The target was a transglycosylase SLT domain-containing protein from Betaproteobacteria, possibly a single domain of it. Its site combined helices and loops, presenting aromatic and aliphatic side chains alongside polar ones.

Target sequence: MTLTHMLGVPAVGAASIYPPVPPAYRNAARRHGVPAALLYAVALQESVLQLRGQRLPYPWTLNVEGRAERHPTYGAAVERLSALLDRSVRRVDCGALQVCWKYHAGKLGTPVLALNPWRNIDVGAAVLRERHDETPDWFVAAGRYHAPSNPERAERYARRVFARLARIRHV

Starting nanobody, numbered sequentially along the chain: QVQLQESGGGLVQAGGSLRLSCAASGSISSSSAMGWYRQAPGKQREFVAISVGRFTEYAGSVKGRFTISRDNAKNTVYLQMNSLEPEDTAVYYCNVFQDLGNYWGQGTQVTVSA

Co-folded model of the target and the binder:
């Protein structure tokens, strides 16, 4: 229990700093039976970038064997991912939801589809749903989205995701 | 901001062909995406085809029958639809992703009769 809770004063820093959950996230969340705000918080945790005064998930994001890359356009990101796959580099996290090609190539399909913002969000929602089906607790599922084999990293990741979730503006 | 205008929809018998066009109001970079989605009554909007740079992709249900092409000088994307089936009946929407903007047209109705 924080000092704020003992005094009955809400945490002021919990006020929103992220815009309301966009329609693409709400729609994907509905299709897969996951909480929309949680899905958006995962995207923010994975790929947030400051763009024109807002903090938003960035769709042209790759992580190549641990090295972050942000590409200026859809086509540039697709060219890069295609080139990596041609060279058999498979440990690449793709898109706003940072879905790893090595483990989810079947869901991702092709470089174009993997980096399509609608498709990437949908695949991220499917992965998050699978984590909850494995352990029906959304805090645990969020942690396992990032670190399914490392409970300590999973817990730290989940705490960061839920901190972002608390700062999403409600419409 | 990008405005999109679809054209070329209509009524056609099964086995027939239609060509859809979508013109953008401004310059569209070749490294941006232009594509087509469709929505049948009571169903969710579904992917049909997309063009990004040198790459094209198709939904499995239309591959081999539909061809996407672009005229970048005219900022226009086309969908050539051959061997149409009644299941292709839907409102077809043009879509552009450019500069983190996601733009949609108003849609054009395609109806395929038996």
């Amino acid at each position: 229990m924080t000092l704020t809770h003992m005094l009955g004063v809400p945490a002021v820093g919990a006020a929103s700093i992220y815009p309301p959950v966009p329609p693409a996230y709400r729609n994907a969340a509905r299709r897969h039976g996951v909480p929309a705000a949680l899905l958006y918080a995962v995207a923010l945790q994975e790929s947030v970038l400051q763009l024109r005064g807002q903090r938003l998930p960035y769709p042209w994001t790759l992580n190549v064997e641990g090295r972050a890359e942000r590409h200026p356009t859809y086509g540039a990101a697709v060219e890069r991912l295609s080139a990596l796959l041609d060279r058999s580099v498979r440990r690449v996290d793709c898109g706003a939801l940072q879905v790893c090609w090595k483990y989810h190539a079947g869901k991702l399909g092709t470089p174009v589809l993997a980096l399509n913002p609608w498709r990437n969000i949908d695949v991220g929602a499917a992965v998050l749903r699978e984590r909850h089906d494995e352990t029906p607790d959304w805090f645990v599922a969020a942690g396992r989205y990032h670190a399914p084999s490392n409970p300590e990293r999973a817990e730290r990741y989940a705490r960061r995701v839920f901190a972002r979730l608390a700062r999403i503006r409600h419409v | 901001q990008v405005q999109l205008q679809e054209s070329g929809g209509g009524l056609v018998q099964a086995g027939g062909s239609l060509r859809l066009s979508c013109a953008a109001s401004g310059s569209i970079s070749s490294s941006s995406a232009m594509g087509w989605y469709r929505q049948a009554p009571g169903k969710q909007r579904e992917f049909v085809a997309i063009s990004v740079g040198r790459f094209t992709e198709y939904a499995g249900s239309v591959k081999g029958r539909f061809t996407i092409s672009r005229d970048n000088a005219k900022n226009t994307v086309y969908l050539q639809m051959n061997s149409l089936e009644p299941e292709d009946t839907a409102v077809y929407y043009c879509n552009v992703f450019q500069d983190l903007g996601n733009y949609w047209g108003q849609g054009t109705q395609v109806t395929v009769s038996a």

All structures and binding outcomes here were computer predictions, not measurements.

## Variant 1: position 54

Phenylalanine went in place of binder Arg54, a CDR2 residue that formed a salt bridge with target Glu79. Predicted recognition of the target was far poorer than for the starting design. No reliable binding mode emerged, plausibly because a neutral ring cannot pair with the carboxylate.

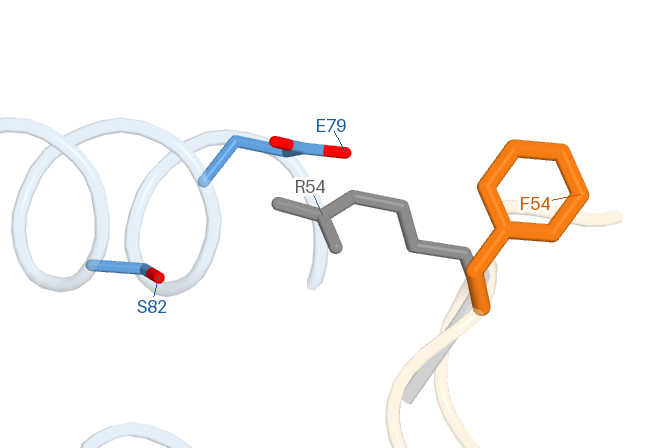
Phenylalanine (orange) in place of Arg54 (gray), overlaid on the earlier pose, with target Glu79 and Ser82 (blue). The close-ups each come from a single predicted structure, whose polar contacts are dashed; the description keeps to bonds found in a majority of the models.

## Variant 2: positions 57 and 97

Tyrosine went in place of Glu57 (CDR2), which hydrogen-bonded to target Thr110 and touched Val112 and Leu113, and arginine in place of Phe97 (CDR3), which lay against target Pro117. Predicted binding dropped sharply. The model could not place the binder with confidence, and either the altered polar contact or the charge at a nonpolar spot could have been responsible.

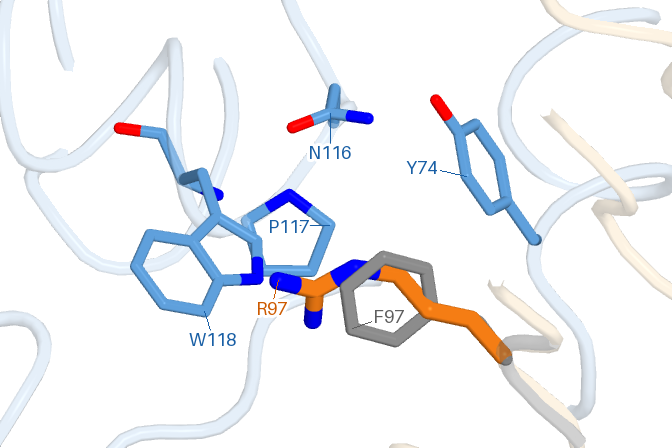
Arginine in place of Phe97, overlaid on the earlier pose, with target Tyr74, Pro117 and Trp118.

## Variant 3: positions 54 and 102

This variant had isoleucine in place of Arg54, the partner of target Glu79, and glutamate in place of Asn102 (CDR3), which grazed target Trp118. Computed affinity was greatly diminished. The pose was uncertain; losing the salt bridge may have been enough, though the glutamate was not tested alone.

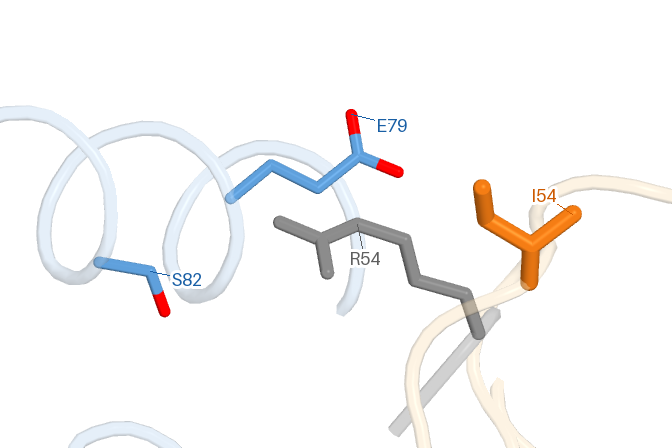
Isoleucine in place of Arg54, with target Glu79 and Ser82.

## Variant 4: positions 52 and 100

Histidine went in place of Val52 (CDR2), which rested on target Tyr74, and tyrosine in place of Leu100 (CDR3), which met target Leu51, Tyr58, Pro59 and Trp60. The modelled interface was far worse than the current lead's. No dependable pose was found, perhaps because one or both rings crowded space suited to aliphatic side chains.

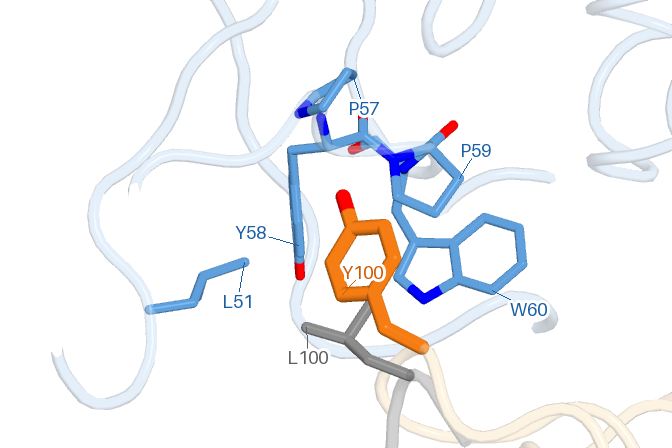
Tyrosine in place of Leu100, overlaid on the earlier pose, with target Leu51, Tyr58, Pro59 and Trp60.

## Variant 5: position 31

Arginine went in place of Ser31 (CDR1), which hydrogen-bonded to target Thr73 and, backbone to backbone, to Gly75. Predicted recognition was poorer. The arginine made neither bond and only brushed target Thr73, Tyr74 and Gly75, suggesting that a long, charged side chain hindered close approach.

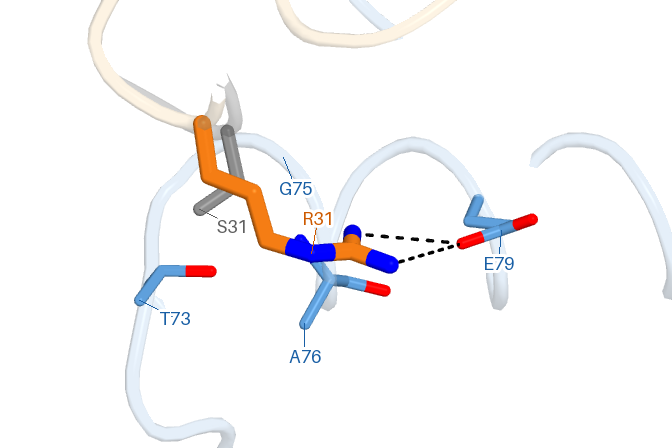
Arginine in place of Ser31, with target Thr73, Gly75 and Glu79.

## Variant 6: position 100

Isoleucine went in place of Leu100, which contacted target Leu51 and the Tyr58 to Trp60 loop. Predicted binding went up, making this the current lead. Ile100 kept the Leu51 and Tyr58 contacts. New hydrogen bonds joined binder Gln44 to target Arg31 and the binder's Asp99 backbone to target Trp60, while the bond to target Gly75 was lost. Branching nearer the backbone may have reseated CDR3.

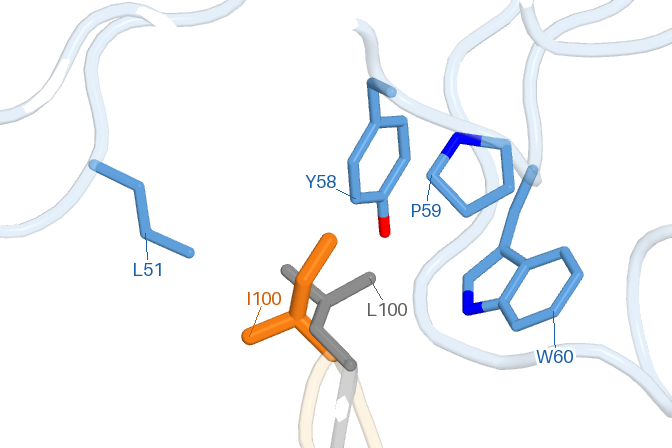
Isoleucine in place of Leu100, with target Leu51, Tyr58, Pro59 and Trp60.

## Variant 7: positions 50 and 54

Valine went in place of Ile50 (CDR2), which leaned on target Tyr74, and tyrosine in place of Arg54, which paired with target Glu79. Computed affinity fell far below the current lead's. The binder docked differently, with Val50 on target Val112 and Leu113 and Tyr54 lacking a stable partner. The missing charge pair was a plausible contributor.

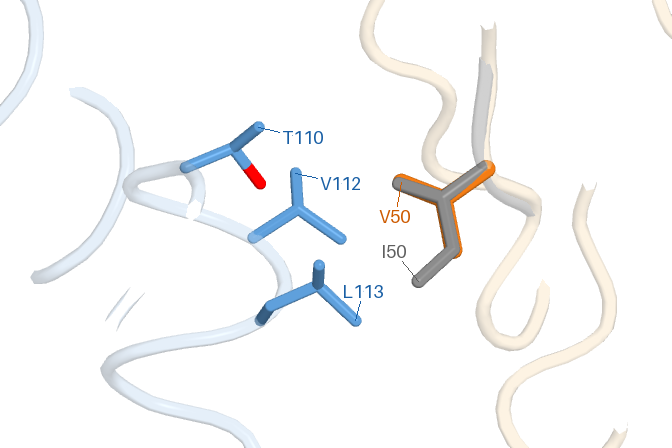
Valine in place of Ile50, with the old binder overlaid on the new pose, beside target Thr110, Val112 and Leu113.

## Variant 8: positions 33 and 98

Glycine went in place of Ala33 (CDR1), which touched target Tyr74, and valine in place of Gln98 (CDR3), which had no lasting contact. The modelled interface was better, and both swaps were carried forward. Gly33 only skimmed Tyr74, and Val98 stayed clear of the target. Binder Ser31 settled against target Thr73 and regained its bond to Gly75, while binder Gln44 lost its hydrogen bond. Any benefit was probably indirect, through loop shape.

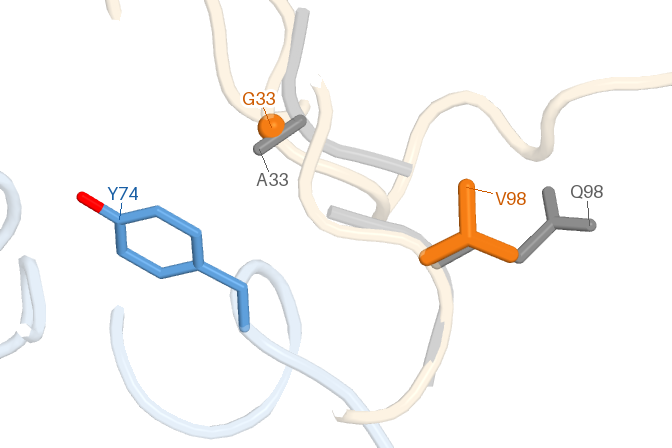
Glycine in place of Ala33 and valine in place of Gln98, with target Tyr74.

## Variant 9: positions 98 and 102

Glutamine returned in place of Val98, which made no steady contact, and phenylalanine went in place of Asn102, which now lay against target Trp118. Predicted recognition was about the same, and the current lead stayed. Gln98 found no partner, Phe102 met target Ala24 and Pro117, and binder Phe97 traded target Trp118 for Asn116. Gains and losses may have balanced.

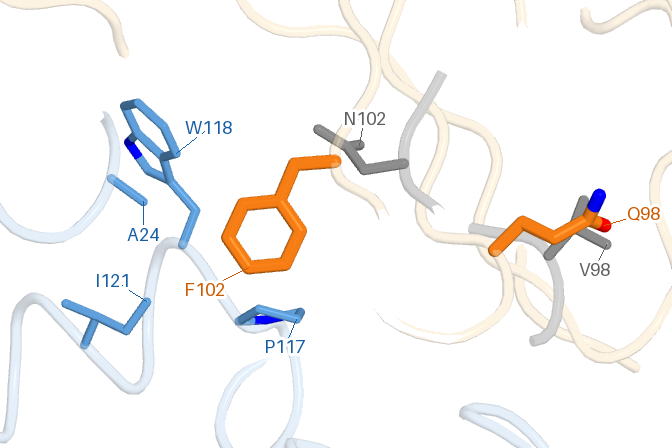
Phenylalanine in place of Asn102 and glutamine in place of Val98, with target Ala24, Pro117 and Trp118.

## Variant 10: positions 31 and 33

Valine went in place of Ser31, which held target Thr73 and Gly75, and asparagine in place of Gly33, at the edge of target Tyr74. Predicted binding stayed roughly put, so neither was kept. Val31 lost its grip, but Asn33 rested on Tyr74, binder Gln44 bonded to target Arg31, and binder Asn95 reached target Trp118, possibly compensating.

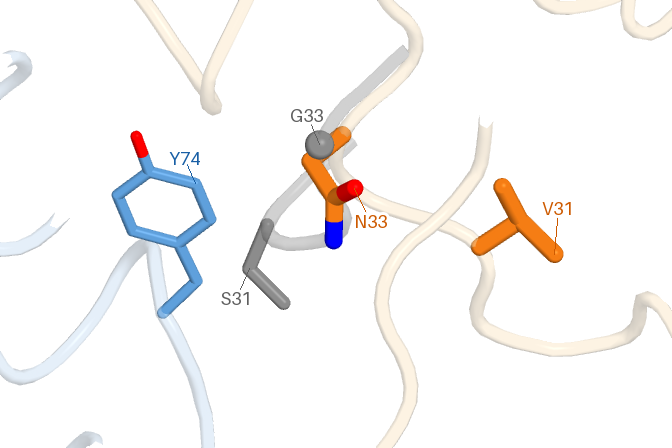
Valine in place of Ser31 and asparagine in place of Gly33, with the old binder overlaid on the new pose, beside target Tyr74.

## Variant 11: positions 33 and 100

Leucine went in place of Gly33, beside target Tyr74, and threonine in place of Ile100, then touching target Tyr58 and Pro59. Computed affinity was much reduced. The binder moved, putting Leu33 on target Pro35 and Phe162, and Thr100 on the target's own Gly33. Bulk at binder position 33, lost hydrophobic surface at 100, or both may have disfavored the original site.

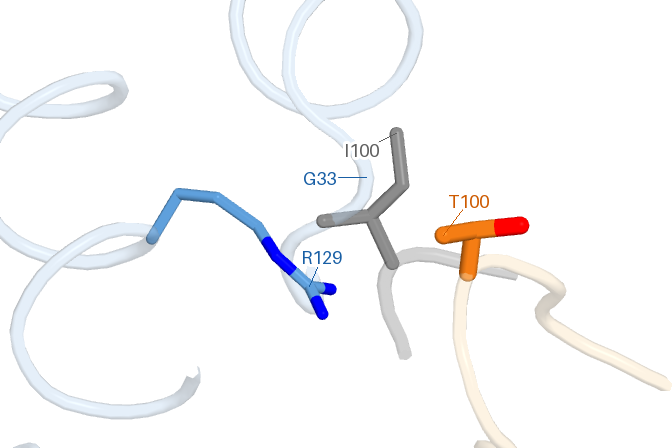
Threonine in place of Ile100, with the old binder overlaid on the new pose, beside target Gly33 and Arg129.

## Variant 12: position 31

Glycine went in place of Ser31, the contact for target Thr73 and Gly75. The modelled interface was about equal to that of the current lead, which was retained. Gly31 lost Thr73 but kept the backbone bond to Gly75, and binder Asn95 gained a hydrogen bond to target Trp118. The serine side chain appeared dispensable.

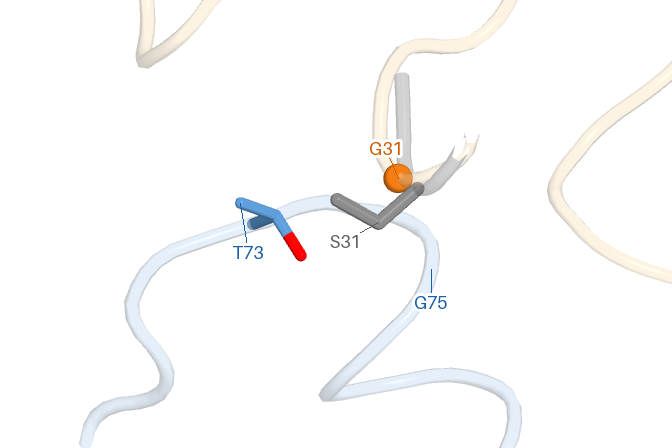
Glycine in place of Ser31, with target Thr73 and Gly75.

## Variant 13: position 54

Threonine went in place of Arg54, which both lay against target Glu79 and paired with its charge. Predicted recognition was poorer. Thr54 made no persistent contact, suggesting that polarity could not substitute for arginine's reach and positive charge.

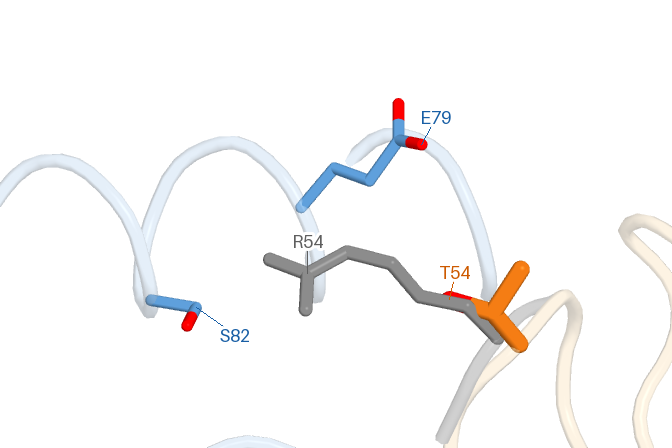
Threonine in place of Arg54, with target Glu79 and Ser82.

## Variant 14: positions 31 and 50

Valine went in place of Ser31, which met target Thr73 and Gly75, and glycine in place of Ile50, which rested on target Tyr74. Predicted binding went down. Neither new residue engaged the target. Binder Ser32 picked up target Thr73 and the Tyr74 backbone, and binder Val52 reached target Val78, but Arg54 and Ile100 lost some packing. Since Val31 had been tolerated alongside Asn33, uncovering Tyr74 was a plausible but unproven cause.

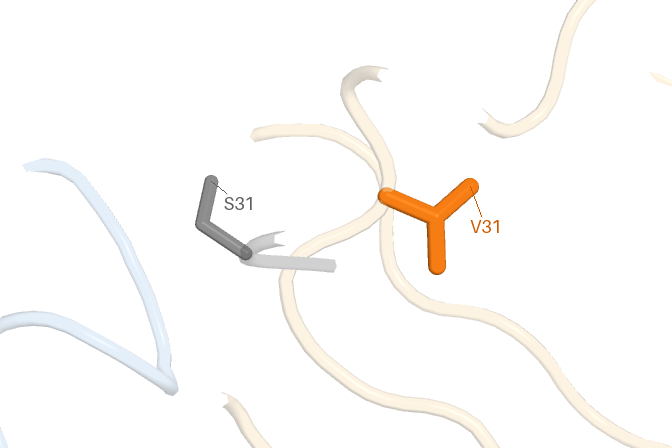
Valine in place of Ser31, with the old binder overlaid on the new pose and no target residue near enough to draw.

## Variant 15: positions 52 and 97

Phenylalanine went in place of Val52, a neighbor of target Tyr74, and isoleucine in place of Phe97, by now nestled among target Trp60, Tyr74, Pro117 and Trp118. Computed affinity fell steeply. No trustworthy pose resulted, which could reflect crowding at 52, the missing ring at 97, or both.

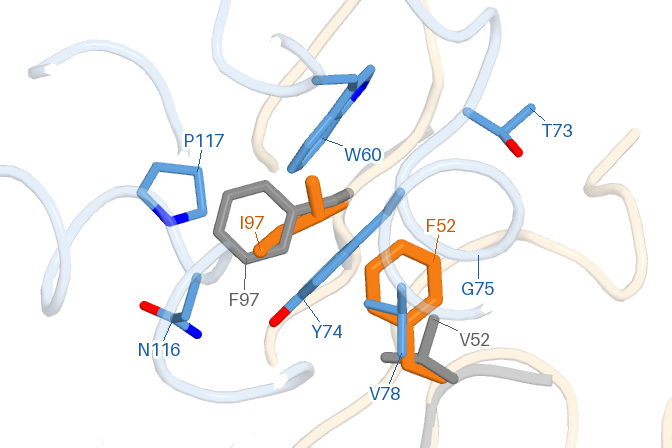
Isoleucine in place of Phe97 and phenylalanine in place of Val52, overlaid on the earlier pose, with target Trp60, Tyr74, Val78 and Pro117.

## Variant 16: positions 97 and 99

Tryptophan went in place of Phe97, amid target Trp60, Tyr74, Pro117 and Trp118, and glycine in place of Asp99 (CDR3), whose backbone bonded to target Trp60. The modelled interface was better, and both swaps were kept. Both positions retained their partners, and binder Asn95 gained contact with target Trp118. The larger ring may have filled the aromatic pocket better, or glycine may have relaxed the loop.

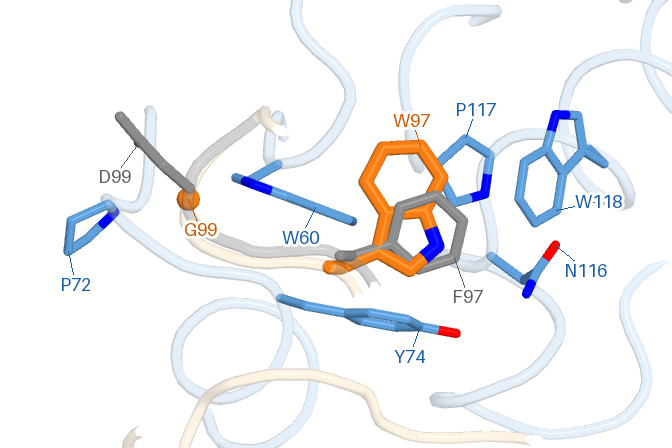
Tryptophan in place of Phe97 and glycine in place of Asp99, with target Trp60, Tyr74, Pro117 and Trp118.

## What the predictions favored

Variant 16 was the best overall, with a confidently modelled interface and predicted binding far better than the start. It carried Gly33, Trp97, Val98, Gly99 and Ile100.

Final sequence: QVQLQESGGGLVQAGGSLRLSCAASGSISSSSGMGWYRQAPGKQREFVAISVGRFTEYAGSVKGRFTISRDNAKNTVYLQMNSLEPEDTAVYYCNVWVGIGNYWGQGTQVTVSA

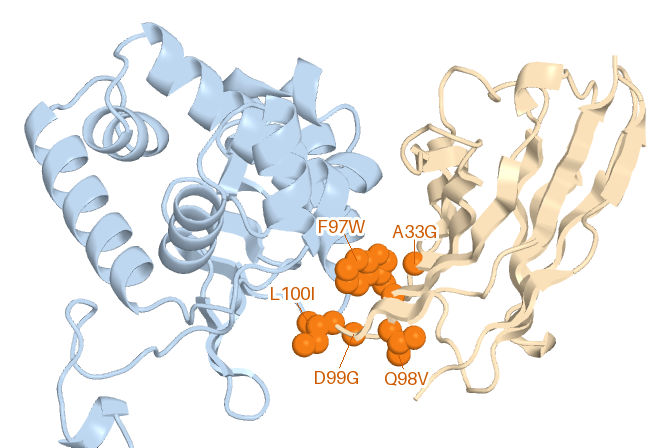
The final complex, with the target pale blue, the binder pale orange and side chains that differ from the start as orange spheres.

The predictions favored a large aromatic at binder position 97, among target Trp60, Tyr74, Pro117 and Trp118, and isoleucine at 100, against target Leu51, Tyr58 and Pro59. Between them, position 99 bonded to Trp60 through its backbone. CDR2 did best with Arg54 opposite target Glu79, aliphatic Ile50 and Val52 on target Tyr74, and Glu57 at target Thr110. Serine or glycine suited position 31, preserving the backbone bond to target Gly75.

Binder Phe55 covered target Val78 and Val112, while framework Tyr37, Phe47 and Trp104 met target Asn116, Leu113 and Trp118, respectively; none of these four was varied.

The clearest things to avoid were a neutral residue at binder position 54 and arginine at 31. Rings at 52, nonaromatic residues at 97, leucine at 33, smaller residues at 50, tyrosine at 57, glutamate at 102, and tyrosine or threonine at 100 were also suspect, though each appeared only alongside another swap.